Biochemist: What surface does this minibinder cover on its target, a sulfotransferase family protein?

Target: MKDRPASRPEGSRLHQSAGSPGSFRSTFDESTQLVEGAARQGRVWRQRPPVLIVGAHRSGTTATARALELLGLQIGQQLDSHRESRPLQKLHEDYLQRVGAAWYNPQAFLKWIGTAEGKQDCSSYLRTNVRRGFARIFGYRRNPKGLWLRVRLNFGARWGWKEPRTTLFAPAWLEIFPEARIVHVVRDAEAAASSIRERELKFQAAGDPPTPNLADLNYCTQLVQTYLAAGEQLADSPNYQRLQFEELQANPPAMLEQLGNFCDLRVARRDLSAAAASIRPARVRSTFS

Starting binder: SKEFKEKVEEIVEKYAEEYMELNKEADKVDDKYEAEKKELKKKGKDTPKAFKKLQDKRLKDMEPVMKKQDKFMEEVFKALDDLAKKMAK

The two are predicted to dock like this:
């Protein structure tokens, strides 16, 4: 039995969400301005600065990305169960391997990207790969429906991605997209670390080779703290929003309205309701309600 | 509006076959790179220097496809730009 990497959704014609009022005319005017800017800069692709949804693995980034997608953020079509593009994961993994690092052992990469030379090398690598393979990298279908979504980016549709390694790579991504909006999702560090360790133990029980050090809770805690620190260093960026995941769970409509405004999304009331319903509630607490 | 969206869809469908063929060309280069990467790992020669060398080779092999993709996207963009100017009146 052949393992096919991406099952094609049996989706119908591509349509913009019904809850995006006035988007085509507004997008049209903005695209004209973007065309003139892109031509002056010599860029091949002409989309708005992206929204980067960052945070440690197991910090609620998937739920956040799904909710923002329901609010109108374009995050690609061919995504895994965690709302991530596998080619983007591979792009980051390949660079980490190139400098002797991994997502679970990022220290050599962090040392490297902390230098001016390392940041420049990484940003050049990312820029080249995005230019030659935008649709593949960001998970757009490479058929007419995907071309249509890619066209909408040129007309100013809000777009972005979620992939936790982006937390580490963000200094290089900000060289490419200096006006990117950063949504930094933060969760209780012990909860995130426990989830990483539990997933590793589950893989080992299924017969997978062990990933170095991920069965050790102290190591996982330090790994989560490393990602948190990397994400918090982005707070000096012009467009940074920290999101505490537990607060999102406690009051999804209010937090999602705020987040939608930060991402410059035109949030319709029915879209907000759908996005809020997608957030799993925290356990019921009698004193809180 | 509805008429604008329909005309954009017509343009997208006009260019769809070339878009798909260009993506297949890029996939051939990427598949070759992934196969070579797997071979390095099999032989235990997957050092950082070897990965960088392989990635540089991939970039060089991809350049002709990238030029075609750039030209293609310029054509799609120009068609949409012309439509946008016509409809803005």
């Amino acid at each position: 039995m052949k393992d096919r990497p991406a099952s094609r959704p049996e989706g119908s014609r591509l349509h913009q969400s019904a809850g995006s009022p006035g988007s085509f005319r507004s997008t049209f005017d903005e695209s004209t301005q973007l065309v003139e800017g892109a031509a002056r800069q010599g860029r091949v692709w002409r989309q708005r600065p992206p929204v980067l949804i960052v945070g440690a693995h197991r910090s609620g980034t998937t739920a956040t990305a799904r909710a923002l997608e329901l609010l109108g953020l374009q995050i690609g079509q061919q995504l895994d169960s965690h709302r991530e593009s596998r080619p983007l994961q591979k792009l980051h993994e390949d660079y980490l391997q190139r400098v002797g690092a991994a997502w679970y052992n990022p220290q050599a990469f962090l040392k490297w990207i902390g230098t001016a030379e390392g940041k420049q090398d990484c940003s050049s690598y990312l820029r080249t790969n995005v230019r030659r393979g935008f649709a593949r990298i960001f998970g757009y279908r490479r058929n007419p429906k995907g071309l249509w979504l890619r066209v909408r980016l040129n007309f100013g549709a809000r777009w972005g991605w979620k992939e936790p390694r982006t937390t580490l790579f963000a200094p290089a991504w900000l060289e490419i997209f200096p006006e990117a909006r950063i949504v930094h999702v933060v969760r209780d560090a012990e909860a995130a670390a426990s989830s990483i360790r539990e997933r590793e133990l589950k893989f080992q029980a299924a017969g997978d080779p062990p990933t170095p050090n991920l069965a050790d809770l102290n190591y996982c805690t330090q790994l989560v703290q490393t990602y948190l620190a990397a994400g918090e260093q982005l707070a000096d960026s012009p467009n940074y929003q920290r999101l505490q995941f537990e607060e999102l769970q406690a009051n999804p409509p209010a937090m999602l309205e705020q987040l939608g405004n930060f991402c410059d999304l035109r949030v319709a009331r029915r879209d907000l309701s759908a996005a809020a319903a997608s957030i799993r509630p925290a356990r019921v607490r009698s004193t809180f309600s | 509006s509805k008429e604008f969206k329909e005309k954009v869809e017509e343009i997208v469908e006009k260019y769809a076959e070339e878009y798909m063929e260009l993506n297949k060309e890029a996939d051939k280069v990427d598949d070759k790179y992934e196969a070579e990467k797997k071979e390095l790992k099999k032989k235990g020669k997957d050092t950082p220097k070897a990965f960088k060398k392989l990635q540089d080779k991939r970039l060089k092999d991809m350049e002709p496809v990238m030029k075609k993709q750039d030209k293609f996207m310029e054509e799609v963009f120009k068609a949409l730009d012309d439509l946008a100017k016509k409809m803005a009146k």

Structural biologist: Its two helices lie across a largely helical surface, part hydrophobic and part rich in arginine. All structures and outcomes here are computed predictions, untested by experiment.

Biochemist: Do S1G, K5R and A84V make a better binder? Of the original residues, only Lys5 makes steady contact, with target Trp148.

Structural biologist: Yes, the variant is predicted to bind better and becomes the baseline. Gly1 and Arg5 make no lasting contact, but Val84 reaches target Phe155, and binder Asp81 pairs with target Arg46. Valine's added hydrophobic surface may help.

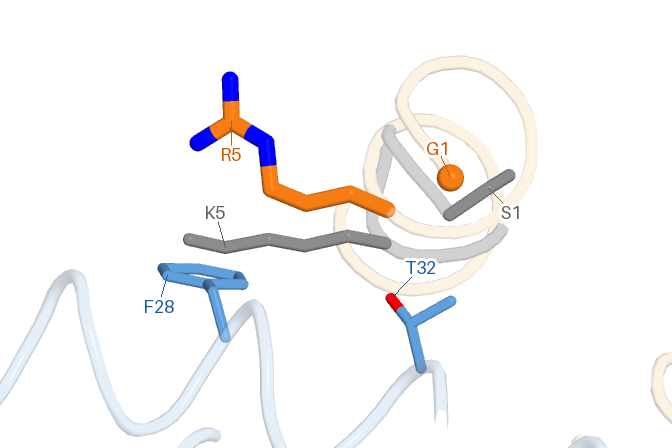
K5R and S1G near target Phe28 and Thr32, with the old binder overlaid on the new pose (old side chains gray, new orange, target blue). Each close-up shows one of several predicted models, with close polar atoms joined by dashes; a bond that most other predictions lack is treated as absent in the text.

Biochemist: How does R5D, A16L and K52E rank against the baseline? Arg5 is free, Ala16 touches target Pro144, and Lys52 lies against target Arg98, a like charge.

Structural biologist: The baseline is predicted to bind far more strongly. The variant cannot be placed reliably, so contacts offer no explanation.

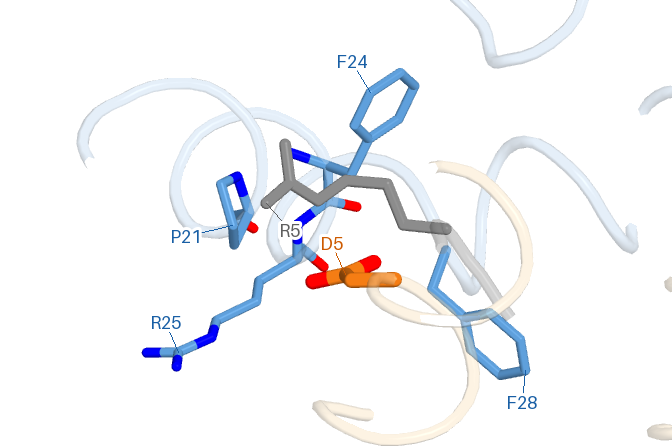
R5D near target Phe24, Arg25 and Phe28.

Biochemist: Do N23D, E34L and V76I reduce the hold? Asn23 touches target Arg142, Glu34 sits near target Asp94, and Val76 grazes target Val151.

Structural biologist: Yes, the predicted hold drops sharply. Asp23 forms a salt bridge with Arg142, Leu34 brushes target Lys90, and Ile76 meets target Leu147. Binder Asp81 loses its salt bridge, though that hardly explains so large a drop.

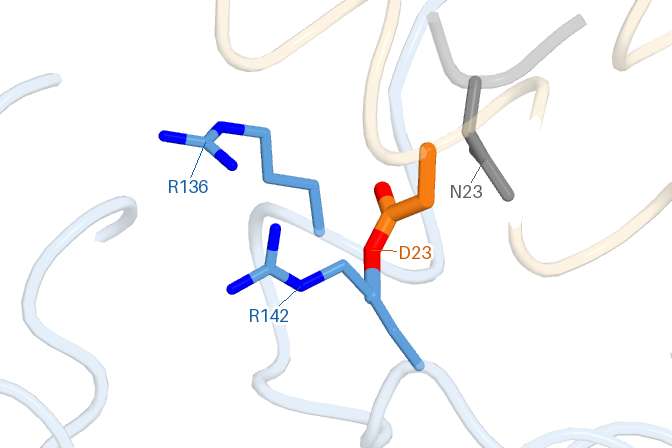
N23D beside target Arg136 and Arg142.

Biochemist: Is R5Y with A16L an improvement or a regression? Again, Arg5 is free and Ala16 touches target Pro144.

Structural biologist: A predicted regression. Tyr5 hydrogen-bonds to the backbone of target Phe24 and Leu16 adds target Leu147, but binder Tyr19 leaves target Arg142 and Asn143. The larger side chains may disturb how the first helix sits.

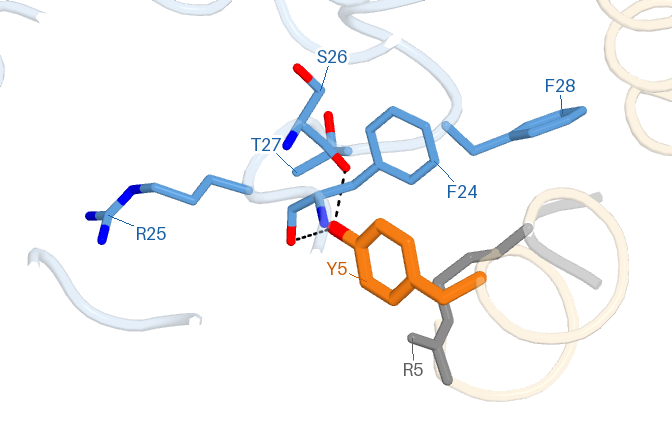
R5Y beside target Phe24 through Phe28.

Biochemist: Could V12I, Y19L and D27E weaken the interaction? Val12 touches target Leu147 and Trp148; Tyr19 touches target Arg142, Asn143 and Leu147; Asp27 pairs with target Arg136 and Arg142.

Structural biologist: Yes, greatly, in the prediction. No dependable binding arrangement emerges. Losing tyrosine's broad ring is a plausible cause, though no variant isolates it.

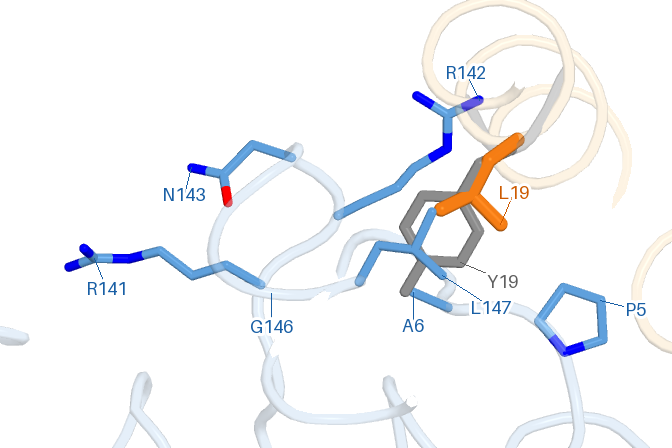
Y19L near target Arg142, Asn143 and Leu147.

Biochemist: Do V12F, K41S and D56W give a better binder? Val12 rests on target Leu147 and Trp148, Lys41 grazes target Gln97, and Asp56 has no steady partner.

Structural biologist: No, a much poorer one is predicted, and its placement is uncertain. Phenylalanine might be too bulky for valine's space.

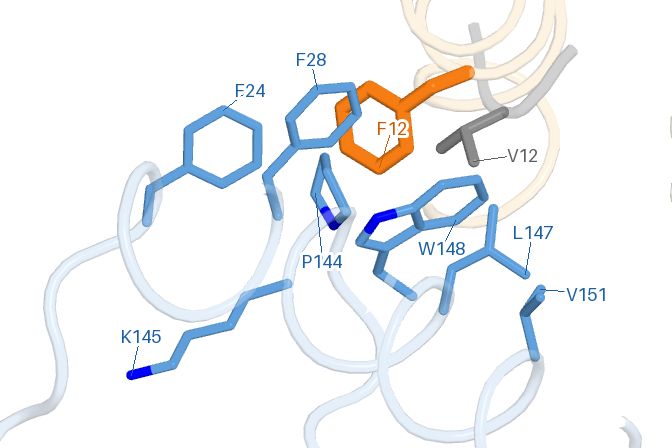
V12F near target Pro144, Leu147 and Trp148.

Biochemist: Which binds more strongly, the baseline or K41F, L59I and F72D? Lys41 skims target Gln97, Leu59 touches target Thr128, and Phe72 touches target Leu147.

Structural biologist: The baseline, as modelled. The binder shifts: Phe41 grazes target Lys2, Ile59 keeps Thr128, and Asp72 loses contact. Two salt bridges elsewhere also go. A carboxylate probably suits the hydrophobic Leu147 poorly.

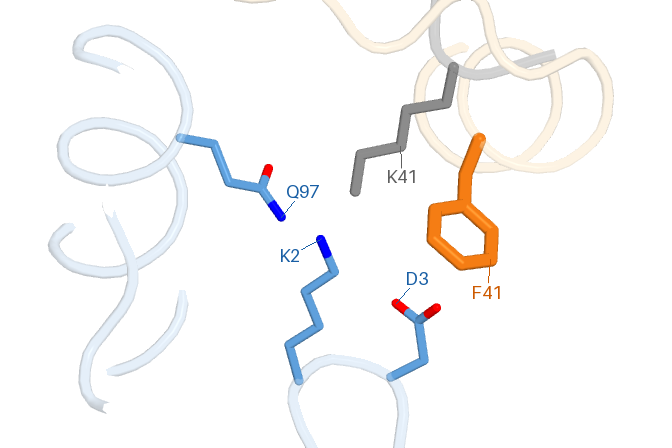
K41F near target Lys2, Asp3 and Gln97.

Biochemist: Do F51L, D56W and F72Y loosen the hold? Phe51 lies on target Gln97 and Phe72 on target Leu147, while Asp56 is free.

Structural biologist: Yes, the computed hold is much weaker, with no trustworthy pose to interpret. D56W has now appeared in two such variants, but always with other changes.

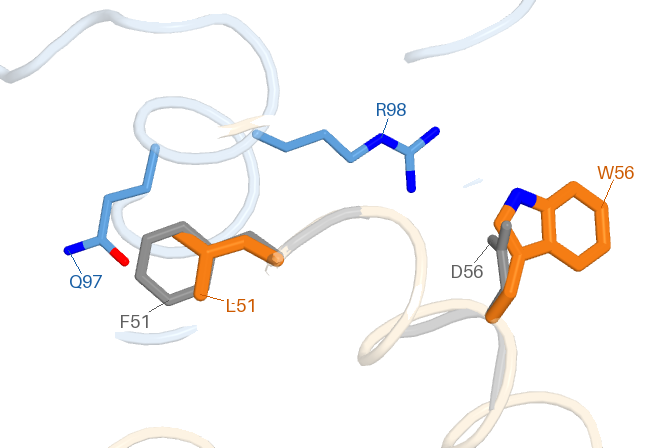
F51L and D56W with target Gln97 and Arg98, the variant overlaid on the earlier pose.

Biochemist: Is F51Y with R58H a step forward or back? Phe51 touches target Gln97; Arg58 hydrogen-bonds to target Asn129 and sits near target Arg132.

Structural biologist: A predicted improvement, and the new baseline. Tyr51 contacts both Gln97 and target Arg98, while His58 only brushes Arg132. Binder Lys52 also no longer holds its charge near Arg98. Reduced repulsion may outweigh the hydrogen bonds lost from binder Arg58 and Gln55.

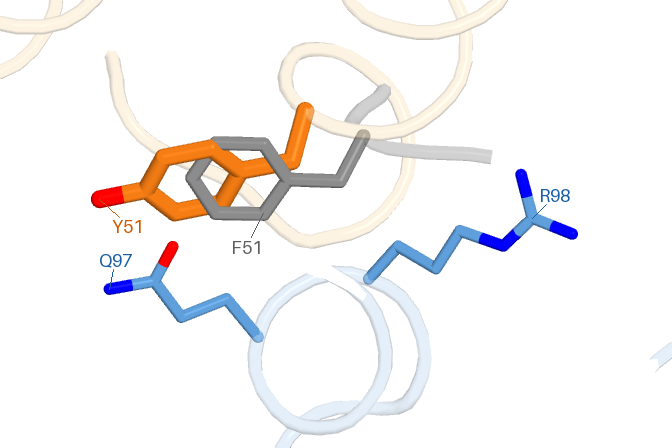
F51Y beside target Gln97 and Arg98.

Biochemist: Could P48Q, Y51Q and M62Y weaken binding? Pro48 touches target Arg98, Tyr51 target Gln97 and Arg98, and Met62 target Arg132.

Structural biologist: Yes, it is expected to weaken greatly. Gln48 moves to target Val99, Gln51 hydrogen-bonds to Gln97, and Tyr62 keeps Arg132. Losing both rings against Arg98, along with packing around target Asp94, may be responsible.

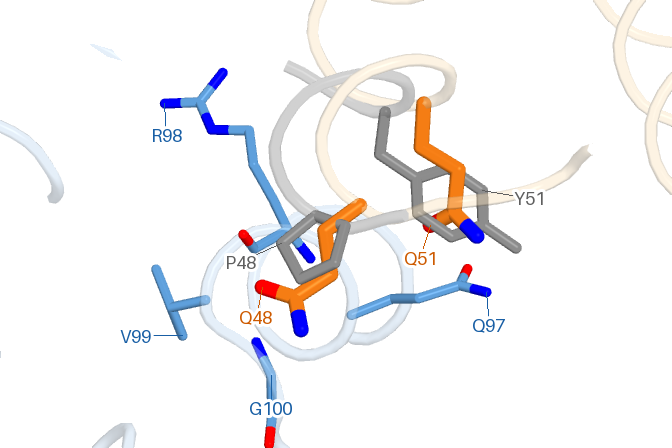
P48Q and Y51Q beside target Gln97, Arg98 and Val99.

Biochemist: Is the binder better with E13P, K24L and P48R? Of these positions, only Pro48 has a steady partner, target Arg98.

Structural biologist: No, it is predicted to be far poorer, without a reliable placement. Proline could disrupt the first helix, and Arg48 could repel Arg98.

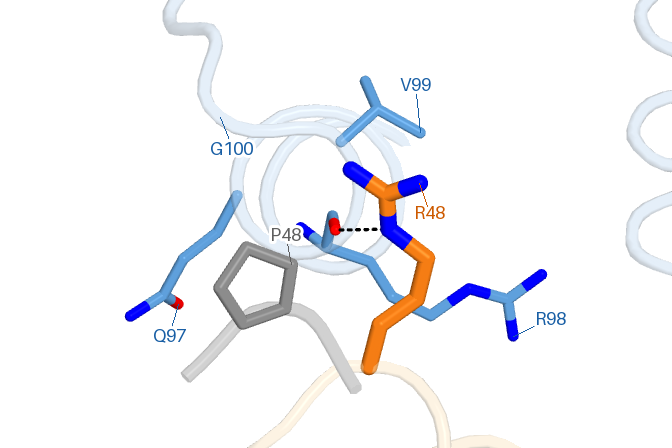
P48R near target Gln97 through Gly100.

Biochemist: Where does R5I, P48E and F77S rank? Arg5 is free, Pro48 touches target Arg98, and Phe77 touches target Asn154.

Structural biologist: Far below the baseline in predicted strength. Ile5 reaches target Trp148, and Glu48 contacts target Arg98, Val99 and the Gly100 backbone, but Ser77 scarcely reaches Asn154. Losing the aromatic ring or proline's rigidity may outweigh those gains.

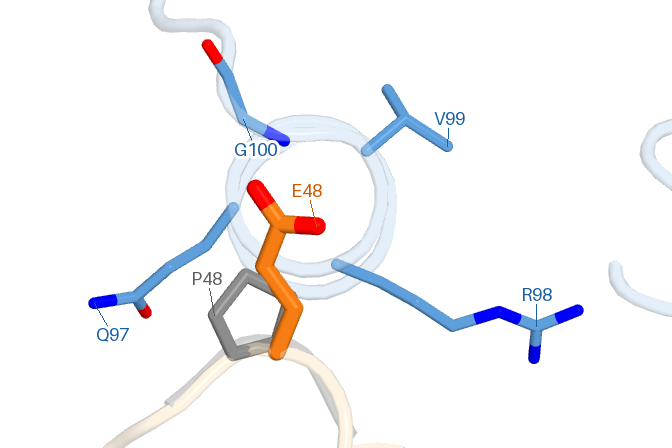
P48E beside target Arg98, Val99 and Gly100, with the old binder overlaid on the new pose.

Biochemist: Do F4M and N23W reduce the hold? In this baseline Phe4 lacks steady contact, and Asn23 touches target Arg142.

Structural biologist: Yes, the modelled hold is reduced. Met4 reaches target Val35 and Glu36, and Trp23 covers target Ala135, Arg136 and Arg142. However, binder Phe72 leaves target Leu147, so the new contacts may come at the expense of a better one.

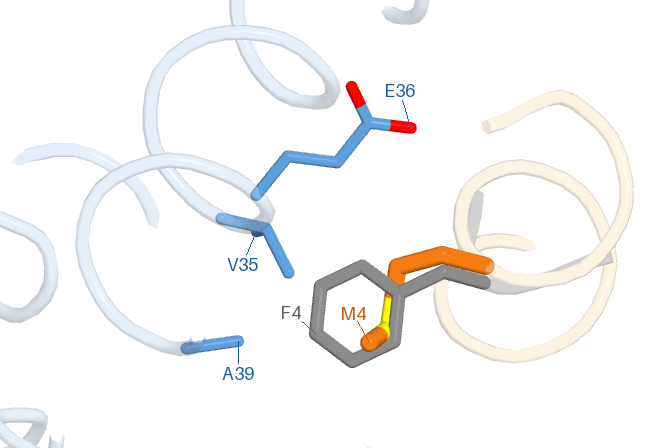
F4M beside target Val35, Glu36 and Ala39.

Biochemist: Are H58Y, L59I and M66A an improvement or a regression? His58 grazes target Arg132, Met66 rests on it, and Leu59 touches target Thr128.

Structural biologist: A predicted improvement, and all three join the baseline. Tyr58 hydrogen-bonds to target Arg136, Ile59 spans Thr128 and Arg132, and Ala66 still touches Arg132. Binder Tyr19 also gains a hydrogen bond to the backbone of target Tyr140. Tyr58 plausibly helps by reaching an arginine without repelling it, but no change is isolated, and L59I also appeared in a poorer variant.

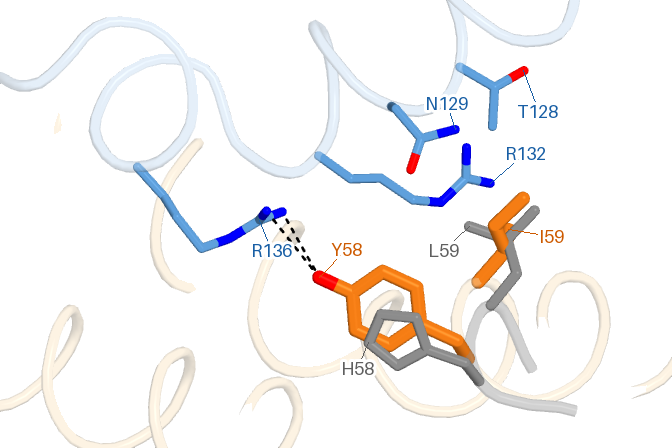
L59I and H58Y beside target Thr128, Arg132 and Arg136.

Biochemist: Could Y51K, F77W and D81Q weaken the interaction? Tyr51 hydrogen-bonds to target Gln97, Phe77 touches target Val44 and Asn154, and Asp81 skims target Arg43.

Structural biologist: Yes, a large weakening is predicted. Trp77 contacts target Val44, Arg46 and the Trp45 backbone, but Gln81 only grazes Val44, and Lys51 hardly reaches Gln97. Binder Tyr33, Pro48 and Gln55 lose contacts too, suggesting that lysine near target Arg98 unsettles this patch.

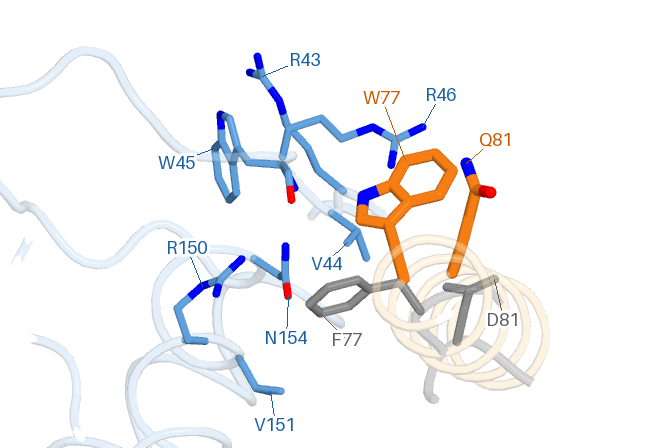
F77W and D81Q near target Val44, Trp45, Arg46 and Asn154.

Biochemist: Which design comes out best overall?

Structural biologist: The one carrying S1G, K5R, F51Y, R58Y, L59I, M66A and A84V, predicted to bind far better than the start, with a confidently modelled interface.

Final binder: GKEFREKVEEIVEKYAEEYMELNKEADKVDDKYEAEKKELKKKGKDTPKAYKKLQDKYIKDMEPVAKKQDKFMEEVFKALDDLVKKMAK

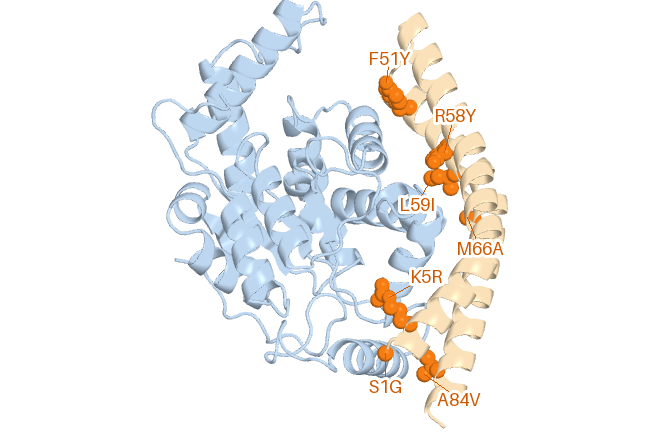
The final complex, with the target pale blue, the binder pale orange and side chains that differ from the start as orange spheres.

Biochemist: So what does this target want from a binder?

Structural biologist: The predictions favor hydrophobic side chains at binder positions 8, 12, 72, 73 and 80, covering target Leu147, Trp148, Val151 and Phe155, with binder Tyr19 and Phe77 alongside. On the polar surface, they favor binder Asp27, Asp30 and Glu63 opposite target Arg141, Arg136 and Arg132, and binder Lys37 opposite target Asp94. They also favor neutral rings: Pro48 against target Arg98, and Tyr51 and Tyr58 hydrogen-bonding to target Gln97 and Arg136.

They discourage adding positive charge near those arginines, putting proline within a helix, or trading aromatic contacts for smaller polar groups. Since the changes came in groups, each single-position preference remains an inference.